Biochemist: The target is bacterial coenzyme PQQ synthesis protein D: MEITQYLIKNDDVLFTSMGEDAVLLHVNRGDYYSLNKVGARLWILTDGSKSIADLAGLITEEFEITREAAEKDILELAEQLVSEGLVKVAESPEDDKPAEGSA

The starting design is a 65-residue minibinder: MSILERAALEMIKIVREERGATFGRYPLRKVLKSLSGVSEEDQRYIRRNLRKTRKEIMEYVKILN

This is the structural model for those sequences.
Amino acid sequence: MEITQYLIKNDDVLFTSMGEDAVLLHVNRGDYYSLNKVGARLWILTDGSKSIADLAGLITEEFEITREAAEKDILELAEQLVSEGLVKVAESPEDDKPAEGSA
Amino acid sequence: MSILERAALEMIKIVREERGATFGRYPLRKVLKSLSGVSEEDQRYIRRNLRKTRKEIMEYVKILN
Repeated sequence: MEITQYLIKNDDVLFTSMGEDAVLLHVNRGDYYSLNKVGARLWILTDGSKSIADLAGLITEEFEITREAAEKDILELAEQLVSEGLVKVAESPEDDKPAEGSA
Repeated sequence: MSILERAALEMIKIVREERGATFGRYPLRKVLKSLSGVSEEDQRYIRRNLRKTRKEIMEYVKILN
């Protein structure tokens, strides 16, 4: 997994905030998952338009964490999310089209 | 208090106790095993309505936290 890659949420995953933390539910597999406040914020920021590197940059703006630590932590979390089928990886943005858009 | 509300409170408690962990995994069965007094009627209801009860537990997590 590379920081230039993008994360795409699985449509079958529900999200509920729990204070600063979050709980995810995979409706078809039926497991619950927890995210701490950094992970919950990462989930919220993940809209298909941002690379892992972009997400790390945004996380360092909101938390007292180095860019290197943010990238490492996000890659580790992304591997876990992929492993559980909560997200998938893409080589380019899904919702951020390079053309002038559909407007 | 319903079994779904109790399961939601238990999940909130577990998640808060594991705050240092970035990512946790909790099958519903594991959450239910940490509760006392789960009747066979409750277990049957959950088993017959898995998608509905799992979603309802999520709603209680949103409400009760």

Where do they meet?

Structural biologist: The binder's strand pairs with target Y32 and S34, placing binder F23 among target Y33, L35, L77 and L81. The binder's first helix covers target M18, and its fourth lies across the target's sheet near L14 and L25. Every structure and outcome here is a computer prediction, with no lab measurement behind it.

Biochemist: Each trial changes the incumbent, the best binder so far. What does A21→L do, in the loop before the strand?

Structural biologist: Predicted binding is greatly reduced. Both side chains only graze target N36. Binder Y26 loses contact with target Y33, but that hardly explains so large a drop.

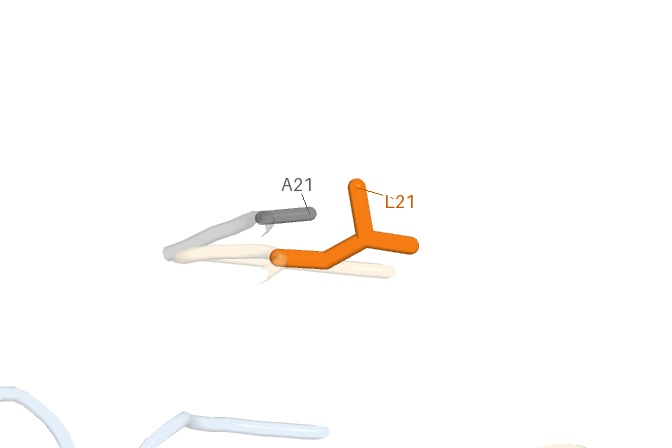
A21→L has no target residue close enough to draw; close-ups show old side chains in gray, new ones in orange and target residues in blue. Throughout, dashed lines are the polar contacts of just the one model drawn; the text goes by what most predictions agree on, which may be fewer bonds.

Biochemist: And Y26→E, in the strand?

Structural biologist: It is expected to be a much weaker binder. Tyrosine lies against target Y32, Y33 and S34 and hydrogen-bonds to S34, whereas the variant cannot be placed reliably. A charged carboxylate probably suits this aromatic patch poorly.

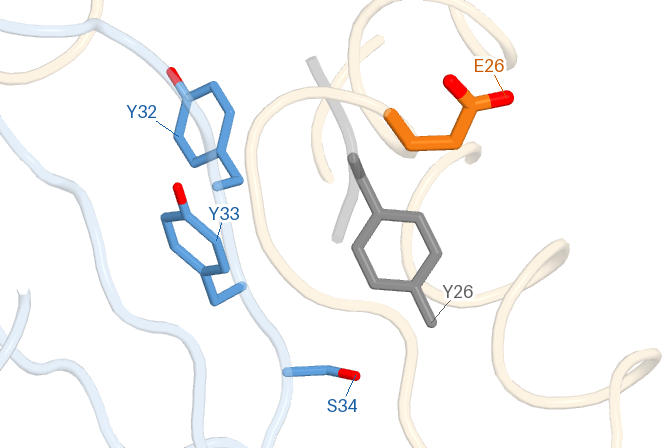
Y26→E, laid onto the earlier pose, with target Y32, Y33 and S34.

Biochemist: What about R25→F/I57→T, in the strand and fourth helix?

Structural biologist: The calculation strongly disfavors the pair. Binder R25 forms salt bridges with target D31 and E84, and binder I57 touches target Y32. The variant has no dependable placement. Losing the charge pairing is a plausible cause, though neither change is isolated.

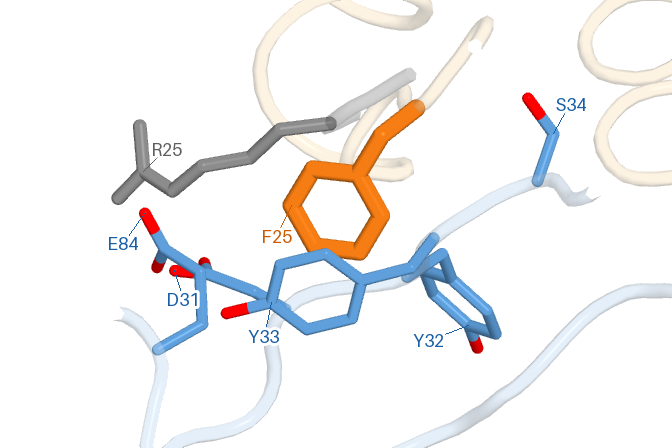
R25→F, laid onto the earlier pose, with target D31, Y33 and E84.

Biochemist: How does R54→Y fare, in the fourth helix?

Structural biologist: It is predicted to diminish binding sharply. Arginine rests against target L25, G30 and Y32. Tyrosine keeps L25 but turns toward target L14, F15 and T16, while binder M58 loses L14 and F15. The ring may compete with methionine for that surface, despite making new hydrogen bonds.

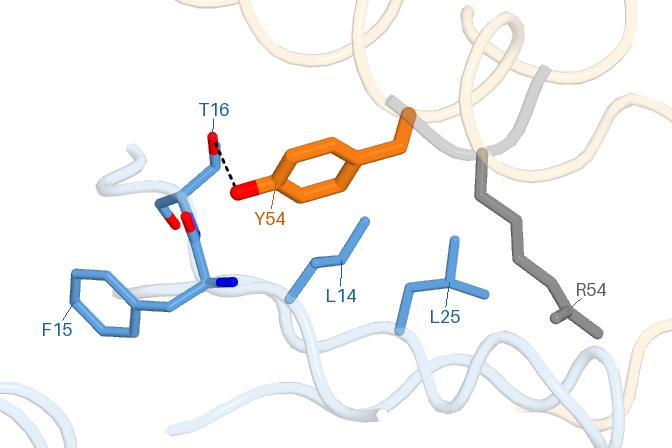
R54→Y, with the old binder laid onto the new pose, beside target L14, F15, T16 and L25.

Biochemist: Back in the loop, what about A21→N?

Structural biologist: Predicted binding is essentially unchanged, so the starting design stays. Asparagine, like alanine, only brushes target N36, and added contact between binder T22 and that residue brings no evident benefit.

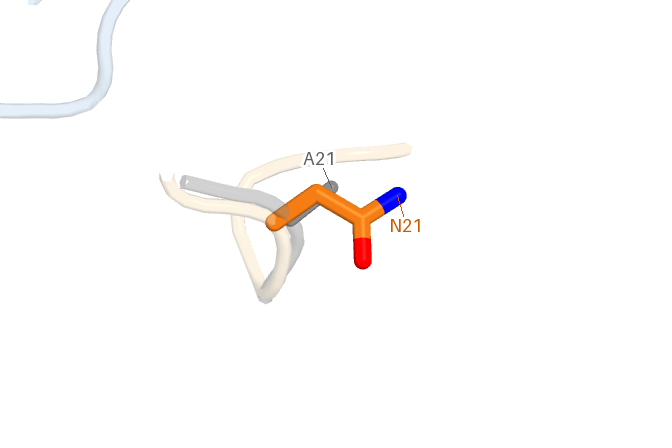
A21→N, with no target residue near enough to draw.

Biochemist: And T22→P/T53→I, in that loop and the fourth helix?

Structural biologist: The calculation has no real preference, and the incumbent stands. Proline keeps the backbone hydrogen bond to target N36 but loses target L77, and isoleucine gives up a faint contact with target Y32. The binder shifts, trading contacts elsewhere.

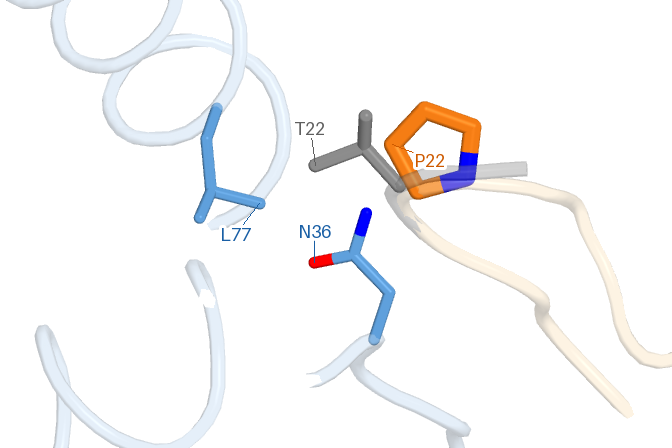
T22→P with target N36 and L77.

Biochemist: What does V15→I do, in the first helix?

Structural biologist: It is predicted to boost binding and becomes the incumbent. Both residues touch target M18 and S34. With no new partner, the extra carbon may simply fill the space beside the methionine more snugly.

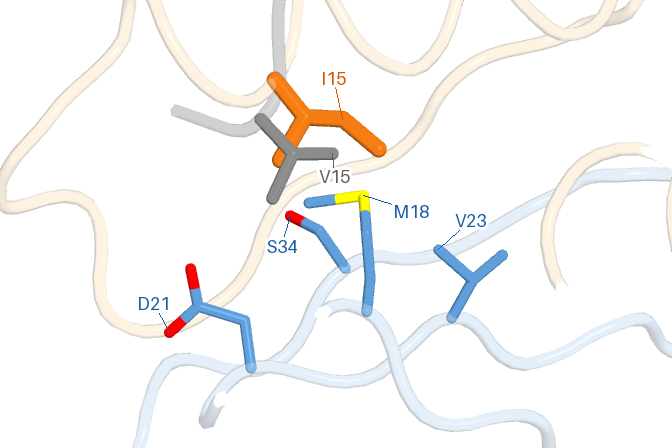
V15→I with target M18, D21, V23 and S34.

Biochemist: What about I57→F/K62→Y, both in the fourth helix?

Structural biologist: That is expected to be a far weaker binder. Position 57 still meets target Y32, and position 62 remains peripheral, near target T16. Binder R54, however, loses its hydrogen bond to target G30 and its packing against Y32. Perhaps the added bulk displaces it.

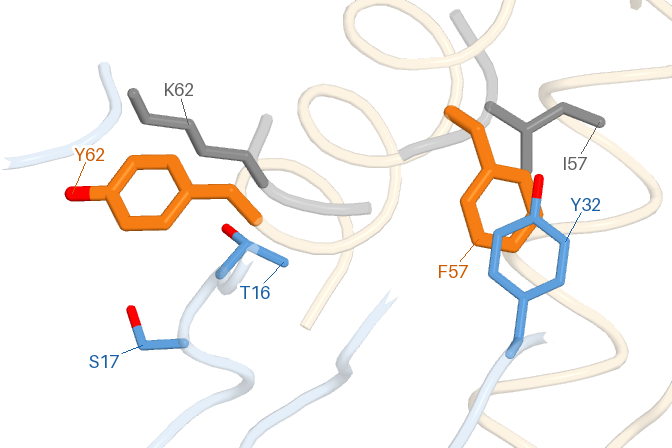
I57→F/K62→Y with target T16, S17 and Y32.

Biochemist: And T22→N/F23→S/R51→A/M58→L, spanning loop, strand and fourth helix?

Structural biologist: Predicted binding falls steeply, and no trustworthy complex emerges. In the incumbent, binder T22 and R51 hydrogen-bond to target N36 and N28, while binder F23 and M58 each cover a broad hydrophobic patch. Small, polar serine seems a poor substitute for phenylalanine, but the blame cannot be divided.

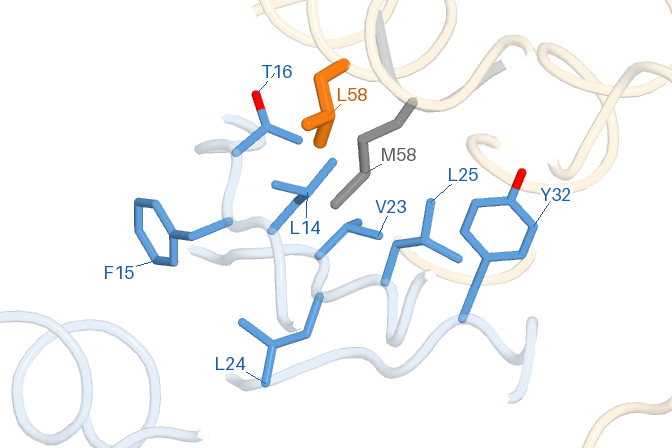
M58→L, laid onto the earlier pose, with target L14, F15, T16, V23, L25 and Y32.

Biochemist: How about I12→V/T22→A/F23→Y/K62→R, in the first helix, loop, strand and fourth helix?

Structural biologist: The set is disfavored by the calculation. Positions 12, 22 and 62 keep similar contacts, but tyrosine at 23 loses target L35, E84 and L86. Binder Y26 also loses its aromatic packing and its hydrogen bond to target S34. The added hydroxyl may unsettle the strand in this largely nonpolar spot, though it is not tested alone.

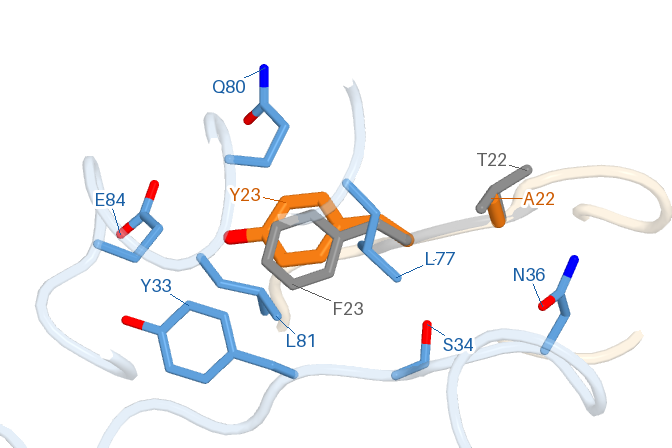
F23→Y/T22→A with target Y33, N36, L77, Q80 and L81.

Biochemist: Across those same segments, what about R16→Y/A21→T/Y26→A/R54→A?

Structural biologist: Together they are predicted to diminish binding greatly. Tyrosine at 16 leans more fully on target M18, and position 21 still skims target N36. Both alanines keep their backbone bonds to target Y32 but lose the packing against it. Stripping those large side chains probably outweighs the contacts gained.

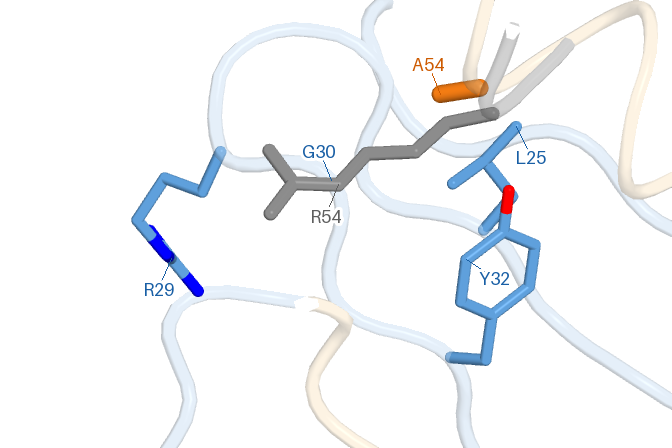
R54→A with target L25, R29, G30 and Y32.

Biochemist: And M58→K/V61→T, in the fourth helix?

Structural biologist: A much weaker binder is expected. Methionine spreads across the target's sheet, including L14, V23 and L25, whereas lysine scarcely reaches target T16. The binder shifts, and position 61 moves from T16 to target M18. Burying a charge there is likely costly, although threonine may contribute.

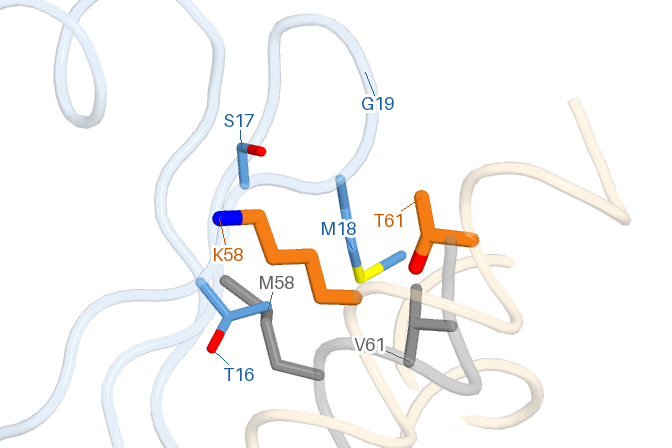
M58→K/V61→T, with the old binder laid onto the new pose, beside target T16, S17, M18 and G19.

Biochemist: What does I14→N/Y26→F do, in the first helix and strand?

Structural biologist: Predicted binding is improved, and both changes carry forward. Asparagine hydrogen-bonds to target Y32, where isoleucine has no lasting contact. Phenylalanine keeps the backbone pairing and packing with Y32 but gives up target Y33 and S34. Binder I15 also gains target V23 and Y32. The hydroxyl at 26 looks dispensable here, but either change could supply the gain.

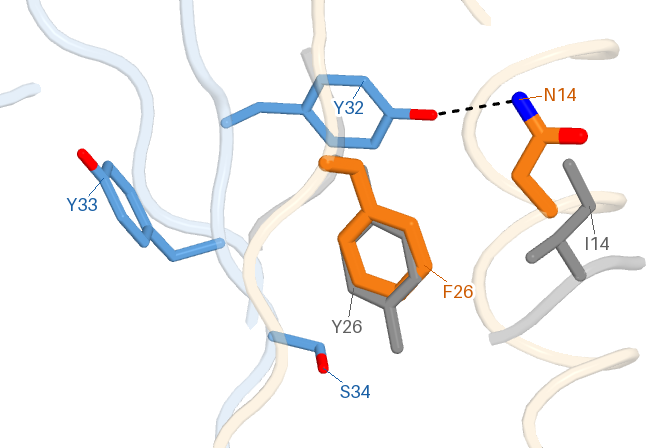
Y26→F/I14→N with target Y32, Y33 and S34.

Biochemist: How about E10→V/A21→K, in the first helix and loop?

Structural biologist: Predicted binding stays about level, so neither is kept. Position 10 has no steady partner either way, and lysine only grazes target N36. Since lysine is tolerated, size alone seems not to explain the leucine result.

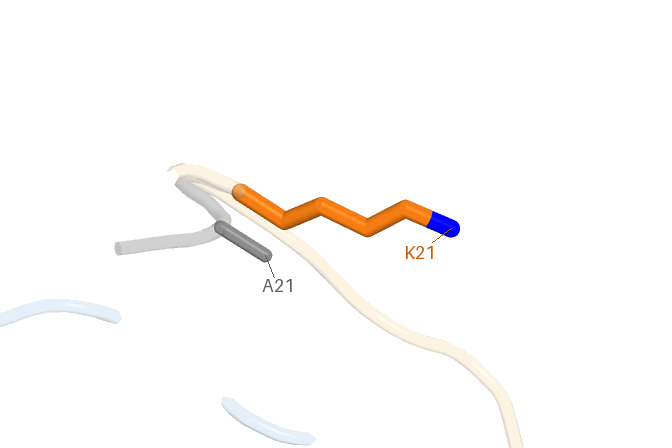
A21→K, with no target residue near enough to draw.

Biochemist: And I15→V/G24→V/R47→K/I63→E, in the first helix, strand, third helix and fourth?

Structural biologist: This combination is favored by the calculation and becomes the incumbent. Position 15 returns to valine with the same partners. Valine at 24 keeps the backbone pairing with target S34, though another hydrogen bond to it goes. Positions 47 and 63 stay off the interface, while binder R51 and R54 gain hydrogen bonds to target N28. Valine may steady the strand better than flexible glycine, but no single change can take the credit.

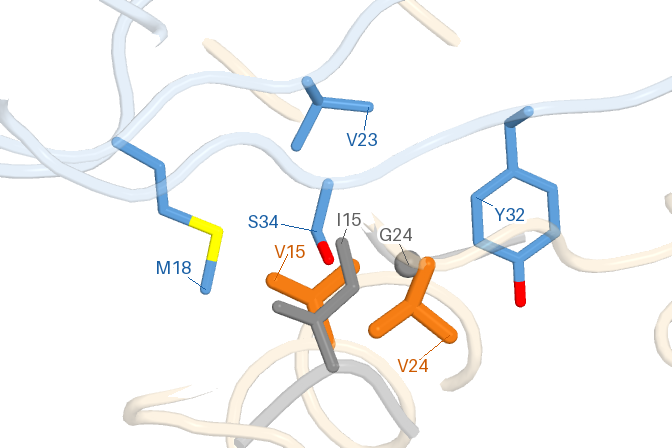
I15→V/G24→V with target M18, V23, Y32 and S34.

Biochemist: What about F26→V, in the strand?

Structural biologist: Predicted binding is reduced, so phenylalanine stays. Valine retains the backbone bond and contact with target Y32 but misses target Y33, and binder V15 and L28 both lose Y32. The ring probably helps organize that cluster.

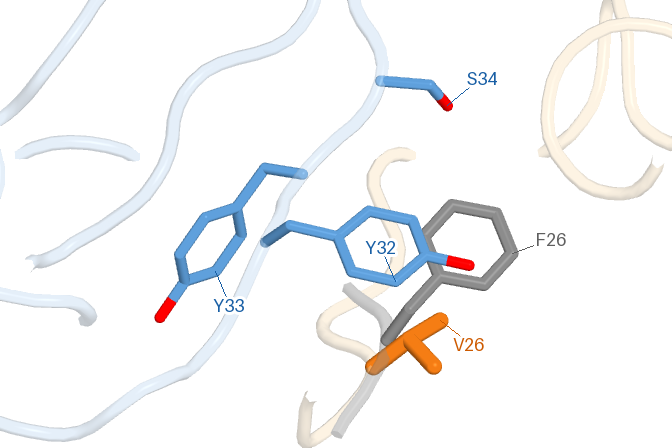
F26→V with target Y32, Y33 and S34.

Biochemist: Which design comes out best overall?

Structural biologist: The one carrying I14→N/G24→V/Y26→F/R47→K/I63→E. It has a confidently modelled interface and is expected to be a much stronger binder than the start.

Its sequence is: MSILERAALEMIKNVREERGATFVRFPLRKVLKSLSGVSEEDQRYIKRNLRKTRKEIMEYVKELN

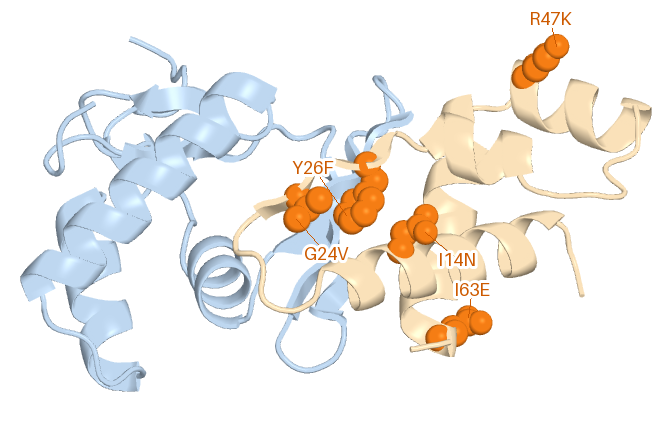
The final complex, with the target pale blue, the binder pale orange and side chains that differ from the start as orange spheres.

Biochemist: So what does this target want from a binder?

Structural biologist: The predictions favor a strand paired with target Y32 and S34. It carries phenylalanine at 23 for the leucine-rich patch, arginine at 25 for target D31 and E84, and an aromatic ring at 26. In the binder's fourth helix, they favor arginine at 54 and methionine at 58 against the target's sheet. In the first, a branched hydrophobic residue at 15 suits target M18. Asparagine at 14 and valine at 24 belong to favored combinations, but their support, like that for 23, 25 and 58, comes only from grouped changes.

The calculation disfavors leucine at 21, glutamate or valine at 26, and tyrosine at 54. It also disfavors combinations that put a hydroxyl at 23, remove the charge at 25, add a charge at 58, or bring aromatic rings to 57 and 62.